# Reading a nanobody interface on ArsC2

The starting design is a nanobody modelled against the archaeal arsenate-mycothiol transferase ArsC2, which it meets with all three binding loops (CDRs). Every structure and binding outcome described here comes from computation, not measurement.

Target sequence: MKKVLFICVHNSCRSQMAEGFGRALGKNLIEVRSGGTEEGHQVDPLAIEVMKDKGIDISNHVSKEVDSWDWADRLIVMGCDAEESCPALFVPKLENWDLDNPKGKQMDEYRRVRDLIEEKVRELIEEEKKG

Starting nanobody: QVQLVESGGGLVQAGGSLRLSCAASRSISNVLYVGWYRQAPGKQRELVADILGGSTIDYADSVKGRFTIARDNAKNTAYLQMNSLKPEDTAVYYCNAILLNSRLQDLWGQGTQVTVSS

Predicted structure:
Amino acid sequence: MKKVLFICVHNSCRSQMAEGFGRALGKNLIEVRSGGTEEGHQVDPLAIEVMKDKGIDISNHVSKEVDSWDWADRLIVMGCDAEESCPALFVPKLENWDLDNPKGKQMDEYRRVRDLIEEKVRELIEEEKKG
Amino acid sequence: QVQLVESGGGLVQAGGSLRLSCAASRSISNVLYVGWYRQAPGKQRELVADILGGSTIDYADSVKGRFTIARDNAKNTAYLQMNSLKPEDTAVYYCNAILLNSRLQDLWGQGTQVTVSS
Repeated sequence: MKKVLFICVHNSCRSQMAEGFGRALGKNLIEVRSGGTEEGHQVDPLAIEVMKDKGIDISNHVSKEVDSWDWADRLIVMGCDAEESCPALFVPKLENWDLDNPKGKQMDEYRRVRDLIEEKVRELIEEEKKG
Repeated sequence: QVQLVESGGGLVQAGGSLRLSCAASRSISNVLYVGWYRQAPGKQRELVADILGGSTIDYADSVKGRFTIARDNAKNTAYLQMNSLKPEDTAVYYCNAILLNSRLQDLWGQGTQVTVSS
């Protein structure tokens, strides 16, 4: 079973939504975790709300720093908040979805980013079905 | 803005040791990746050793058992300890760091020459 780690700085929003979709949609195909590059705080309440609208409960998720990077077969960074495109990386197992950060924005932005994450997770699952 | 500065290169006889340092010009946090690469004349740049996150270390087969990568987060510095040096280790050595802050930044140093004489 392919092991996928979703990463953002705080592990409070985008990576938590990705974990939620990965568990719900990828059951028996992928094993998913999420984590941050910083010490965790709490899952974003607006992320919990928009995920609940999709029938996925992430309210019990824990915002945490990654402690085992070698567990994953694929490492997926949610995105950079740069004014320019994220630079190319030489680390082959490190992928970047380049998603906007909805933190501090209106609920419509949370929904938009949620829907992009769902699409990305479904694409990931289709890739893993084909082998 | 943030720059990586390599030091510790130079000329050494085969069998000798060098310790390369890679220091950030400013305090940095959220370092996702640190890597040492090298490029010999007429060859492509190749990975020597890297650290993903805080603890996942990998080495090129040609340097395993001879080189050790480490990082000191308090000093914003990465090290490459190179023991049992061989003439084929002669190259320019580059430091790479990838930061995940509000921006994803891919930083490279200008390189330091290592020359191993037989």

Numbering is sequential along each chain. In CDR1, L32 rests on target W69 and Y33 on target V91. In CDR2, L52 meets target L75. In CDR3, L100 lies against target T37 and D106 against target P87, while framework W108 touches target F90.

## R103Y

Q: R103 in CDR3 has no steady target contact. What does tyrosine do here?

A: The change is predicted to be tolerated, without gain, and is not kept. Y103 only grazes target C80 and A82, while the binder's L100 backbone gains a hydrogen bond to target T37.

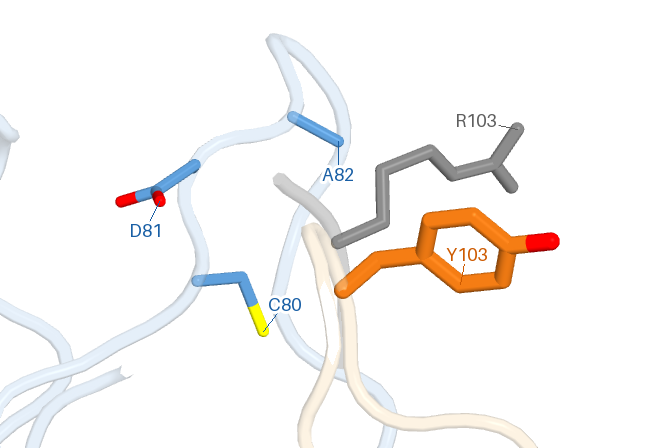
R103Y near target C80, D81 and A82, with the old side chain gray, the new one orange and target residues blue. Each close-up shows one of several predicted models, with close polar atoms joined by dashes; the text counts only contacts that most of the models share.

## G53Y

Q: G53 in CDR2 brushes target W69. How does tyrosine compare?

A: Predicted affinity is about the same, so glycine stays. The model gives no reliable pose from which to read contacts.

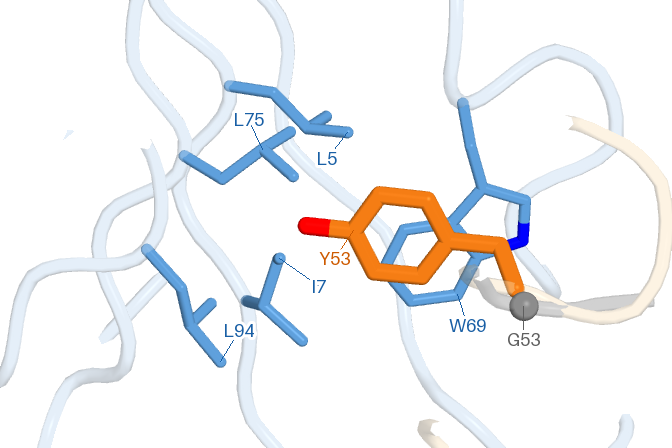
G53Y laid onto the earlier pose, near target W69, L75 and L94.

## S102R

Q: S102 in CDR3 lacks a consistent target partner. What happens with arginine?

A: The predicted effect is neutral, and serine stays. R102 skims target V9, E38 and C80 to A82. Elsewhere, binder D50 and T56 gain contacts with target K93, and binder I98 with target L94, to no evident benefit.

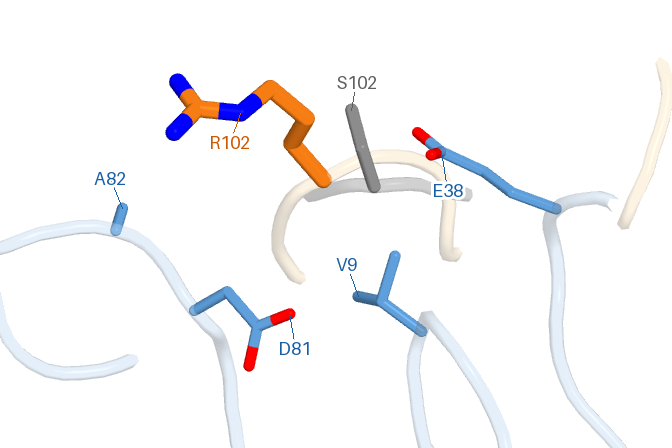
S102R near target V9, E38, D81 and A82, with the old binder laid onto the new pose.

## L32K

Q: L32 in CDR1 rests on target W69. How does lysine fare?

A: It is predicted to diminish binding and is dropped. No dependable pose emerges, but a charge may be unwelcome at this hydrophobic contact.

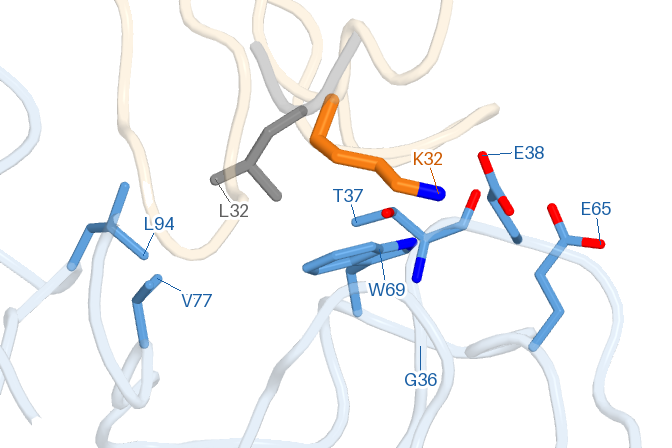
L32K laid onto the earlier pose, near target T37, W69 and L94.

## I98V

Q: I98 in CDR3 lightly touches target L89 and V91. What does shortening it to valine do?

A: Predicted binding hardly moves, and isoleucine stays. V98 grazes only target V91, while binder S55 gains contact with target D70. The missing methyl group probably contributes little in this design.

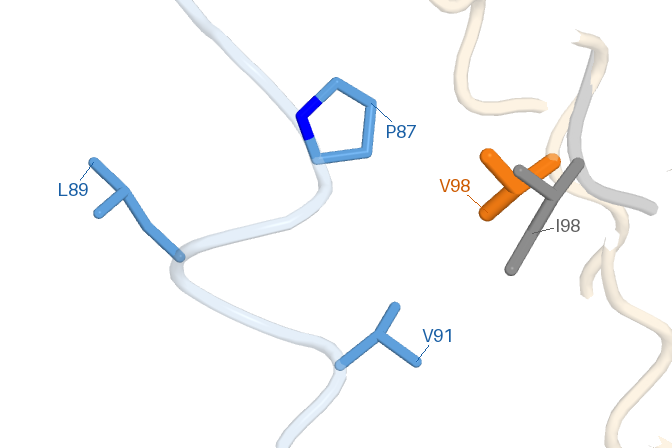
I98V beside target P87, L89 and V91.

## G54D

Q: G54 in CDR2 just reaches target W69. What is the effect of aspartate?

A: The predicted effect is negative, so glycine stays. The pose is too uncertain to show why, though the loop may need glycine's flexibility.

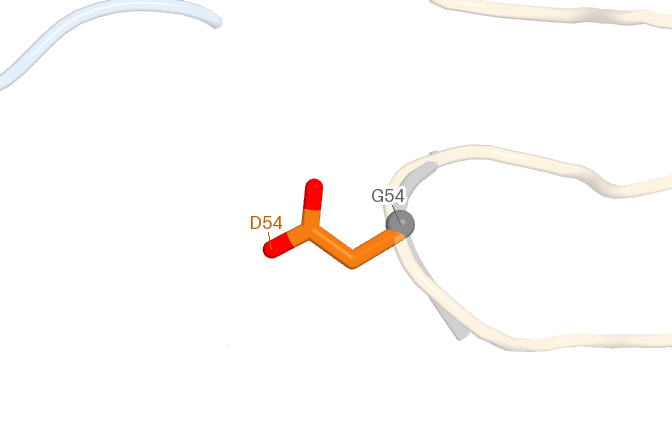
G54D laid onto the earlier pose, with no target residue close enough to draw.

## D106E

Q: D106 in CDR3 lies against target P87. How does the longer glutamate compare?

A: It is predicted to be tolerated but no better, and is not adopted. E106 meets target L89 instead, and binder D50 gains contact with target K93. One contact seems to substitute for another.

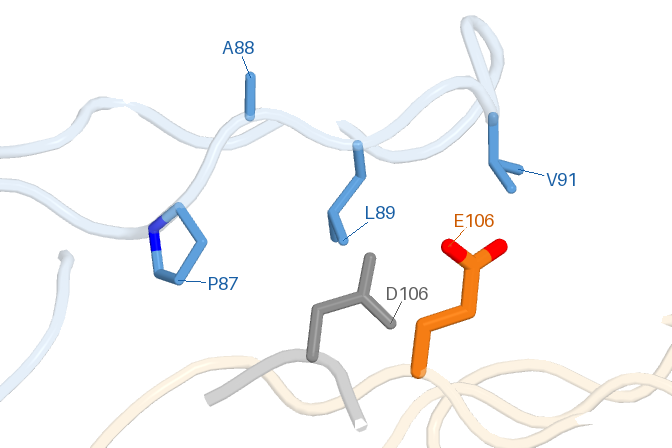
D106E beside target P87, A88, L89 and V91.

## L100E

Q: L100 in CDR3 sits against target T37. What happens when it becomes glutamate?

A: This design is expected to be a weaker binder and is set aside. Its pose is unreliable, but nearby target I7, V9 and V77 are hydrophobic and probably suit a charge poorly.

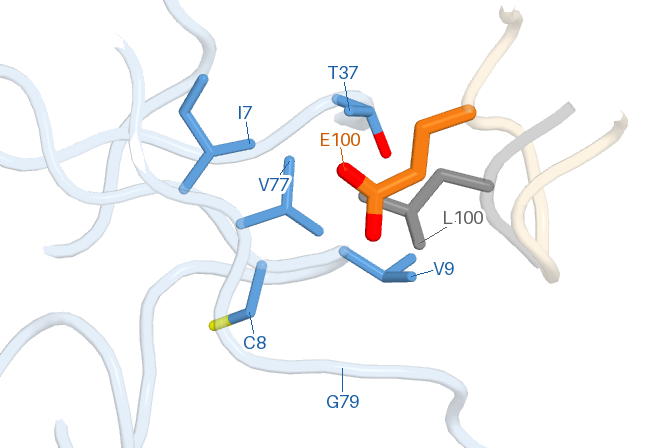
L100E near target I7, V9, T37 and V77.

## N30F

Q: N30 in CDR1 makes no lasting target contact. What does phenylalanine do?

A: Predicted affinity is essentially unchanged, so asparagine stays. F30 settles against target V66 and W69, and binder T56 and S102 gain hydrogen bonds to target K93 and E38, respectively. The contacts do not explain the lack of gain.

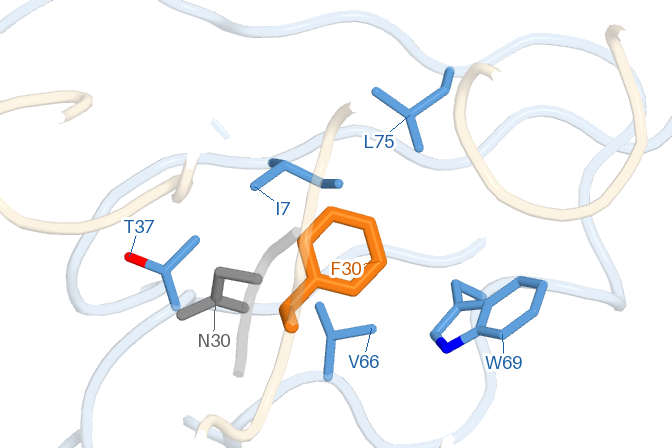
N30F near target T37, V66 and W69, with the old binder laid onto the new pose.

## L100F

Q: Binder L100, resting on target T37, now becomes phenylalanine. How does the design fare?

A: L100F is predicted to boost binding and gives the best design so far. The ring contacts target I7, C8 and V77, all in strands, as well as T37. Binder S55 and N101 gain hydrogen bonds to target D70 and T37, respectively, and binder I98 meets target L94. The larger side chain likely fills this hydrophobic patch more fully.

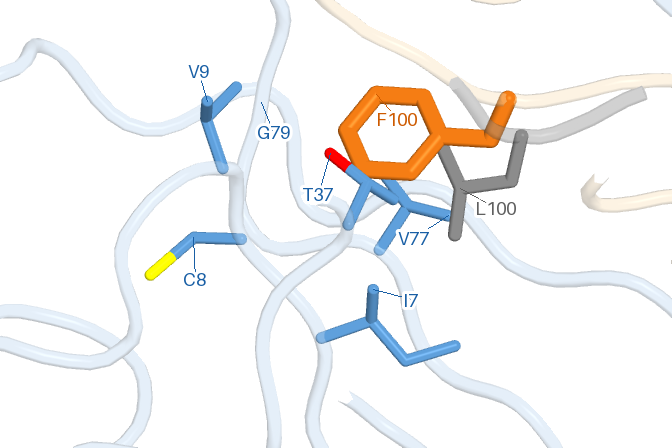
L100F among target I7, C8, T37 and V77, with the old binder laid onto the new pose.

## S55N

Q: In the L100F design, S55 in CDR2 hydrogen-bonds to the backbone of target D70. What does asparagine do?

A: The predicted effect is neutral, and serine stays. N55 keeps the bond and also leans on target D70, suggesting that either small polar side chain can serve.

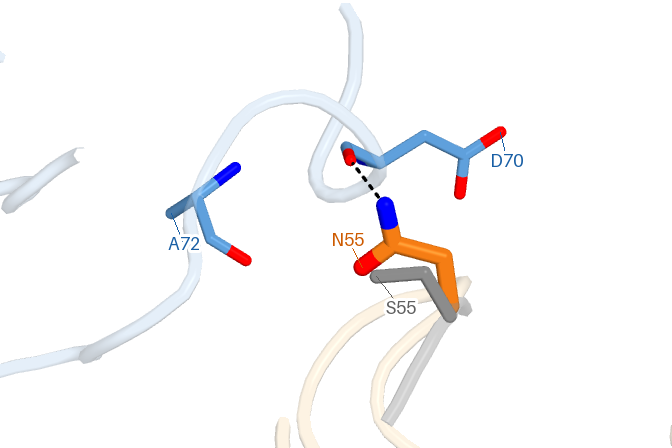
S55N beside target D70 and A72.

## Y33K

Q: Y33 in CDR1 rests on target V91. How does lysine compare?

A: Predicted affinity is far lower, and the change is discarded. There is no trustworthy pose, but a positive charge probably sits badly near hydrophobic V91 and positive K93 of the target.

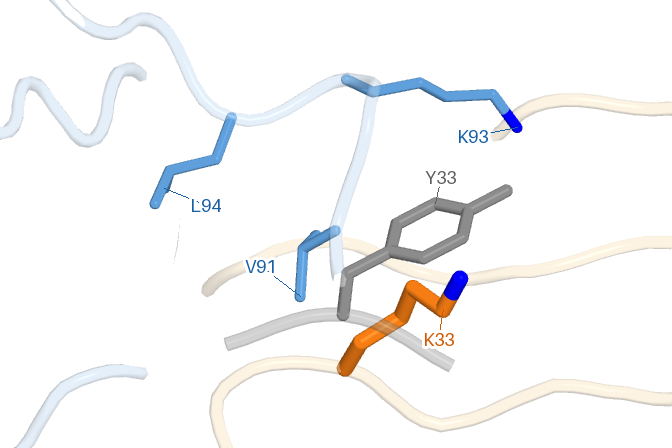
Y33K near target V91, K93 and L94.

## Y33M

Q: What if methionine takes over binder Y33's contact with target V91?

A: This is predicted to be tolerated, with no advantage, so tyrosine stays. M33 contacts target V91 and K93, which suggests that an uncharged side chain can do the job without a ring.

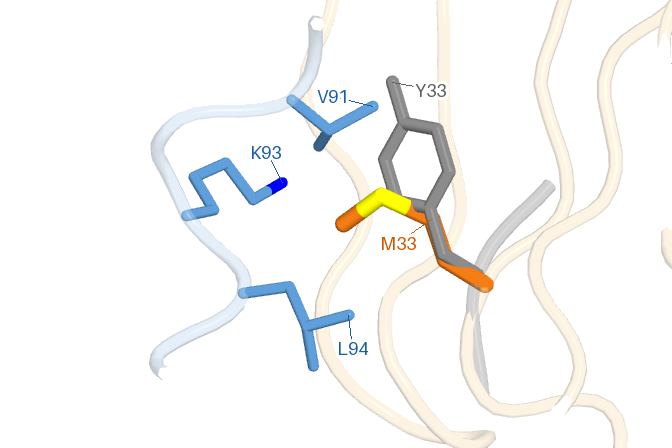
Y33M near target V91, K93 and L94.

## Y33H

Q: And what if histidine replaces binder Y33 against target V91?

A: The change is predicted to be advantageous, making Y33H/L100F the best design so far. H33 keeps that contact. Binder S55 and D106 gain packing against target D70 and P87, respectively, while binder D50 loses a salt bridge with target K93. A compact ring may let the loops settle better, though the contacts offer no clear explanation.

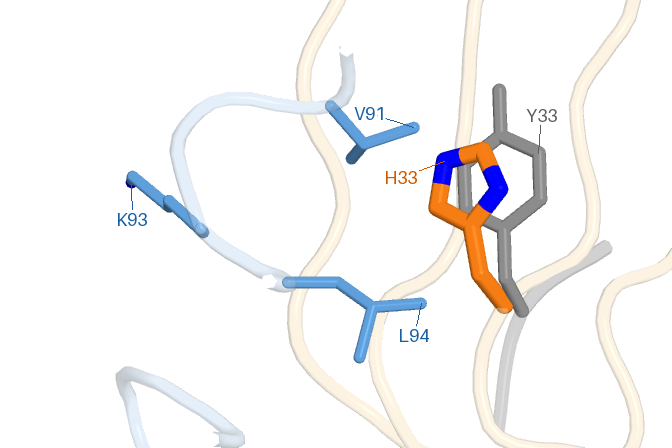
Y33H near target V91, K93 and L94.

## G54D on Y33H/L100F

Q: The backbone of binder G54 now hydrogen-bonds to target D70. What does aspartate do in this setting?

A: It is predicted to be severely damaging and is rejected. D54 merely brushes target W69. Binder S55 loses its hold on target D70, and binder N30 leaves target W69. New CDR3 contacts with target T37 and A82 do not compensate. As before, the loop may need glycine, and repulsion from target D70 could add to the cost.

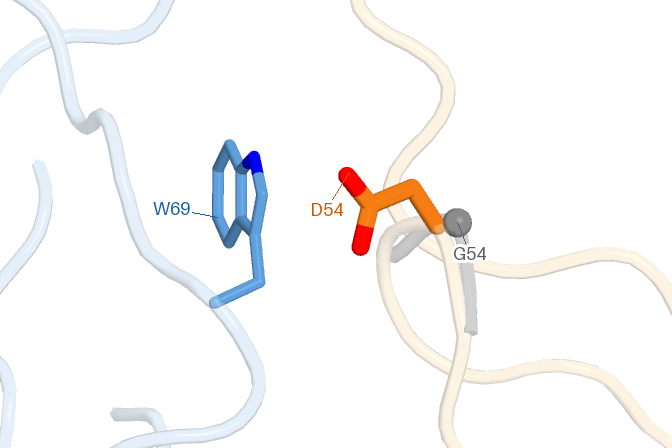
G54D near target W69, with the old binder laid onto the new pose.

## F100L

Q: Binder F100 now contacts target I7, C8, V9, T37 and V77. What does leucine do with binder H33 in place?

A: The design is expected to be a much weaker binder, so phenylalanine stays. L100 loses target I7 and V77, although its backbone bonds to target T37. Binder N30 also loses target W69, and binder G54 and S55 their bonds to target D70. The ring therefore appears to steady the wider interface.

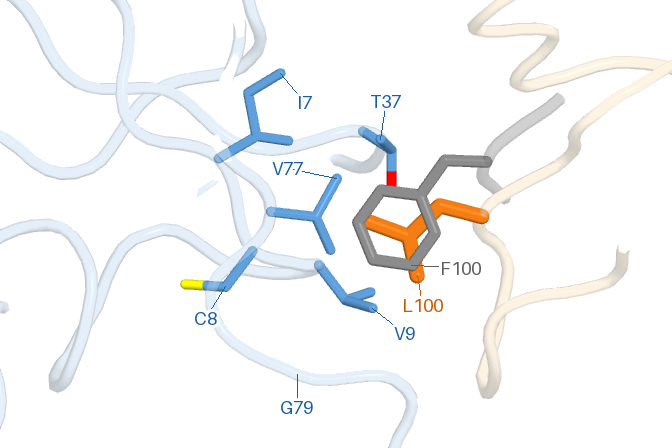
F100L among target I7, C8, V9, T37 and V77.

## T56K

Q: T56 in CDR2 grazes target A72 and D73. How does lysine fare here?

A: Predicted affinity is higher, and T56K joins the best design so far. K56 lies along target A72 and forms a salt bridge with target D73. Binder S55 rearranges its contacts with target D70, and binder L104 reaches target V77. Lysine's length and charge likely suit this acidic loop.

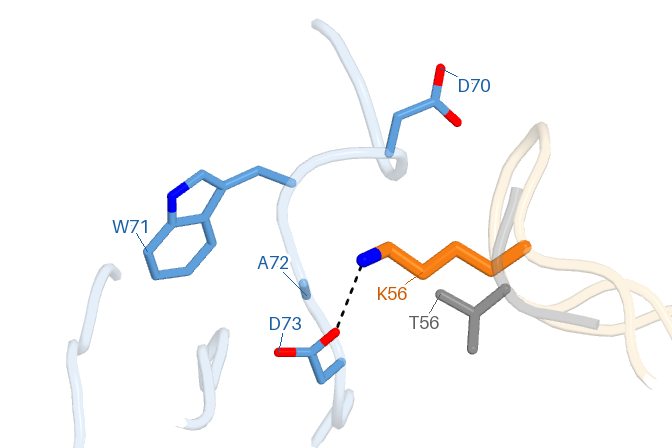
T56K beside target D70, W71, A72 and D73.

## I28V

Q: I28 in CDR1 has no steady target contact. What does valine do?

A: Predicted binding is about the same, and isoleucine stays. V28 finds no steady partner either, which probably explains the result.

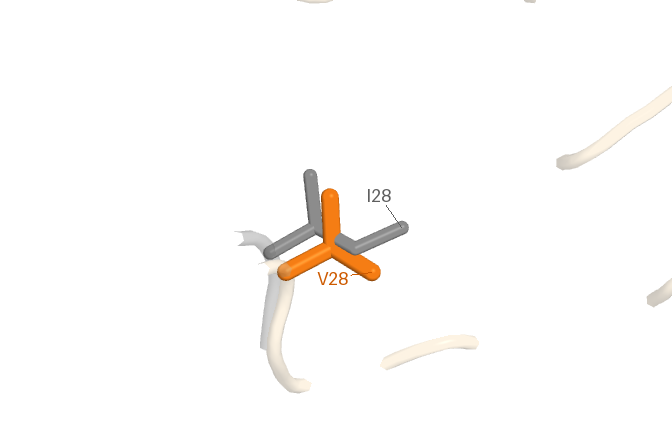
I28V, with no target residue close enough to draw.

## Y33H/T56K/L100F

The best design overall carries Y33H/T56K/L100F. It is expected to be a far stronger binder than the start, and its interface is modelled with moderate confidence.

Final nanobody: QVQLVESGGGLVQAGGSLRLSCAASRSISNVLHVGWYRQAPGKQRELVADILGGSKIDYADSVKGRFTIARDNAKNTAYLQMNSLKPEDTAVYYCNAILFNSRLQDLWGQGTQVTVSS

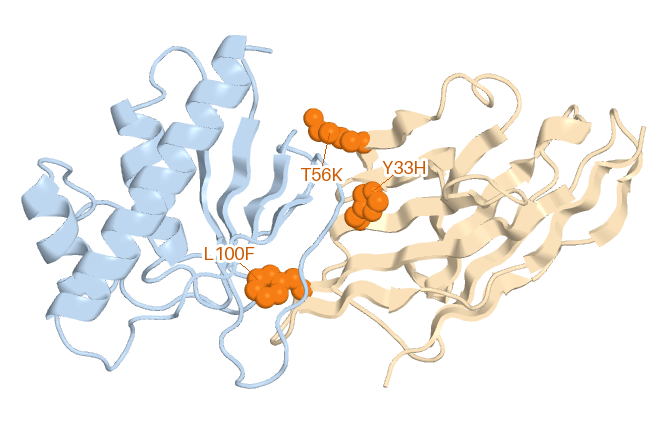
The final complex, with the target pale blue, the binder pale orange and the side chains that differ from the start as orange spheres.

## What ArsC2 wants from a binder

In CDR3, the predictions favor phenylalanine at position 100, covering target I7, C8, V9, T37 and V77. Binder I98, L104 and D106 add packing around target L89, and binder R103 forms a salt bridge with target E84.

In CDR1, they favor leucine over lysine at 32, against target W69, L75 and L94. Position 33, against target V91, does best with histidine, while tyrosine and methionine are workable.

In CDR2, they favor glycine at 54, serine or asparagine at 55 to bond with target D70, and lysine at 56 to pair with target D73. Binder L52 adds packing against target L75.

The predictions argue against lysine at binder positions 32 and 33, aspartate at 54, and glutamate or the smaller leucine at 100. Added charge is predicted to help where it firmly meets an opposite charge, and to hurt where it replaces a hydrophobic contact.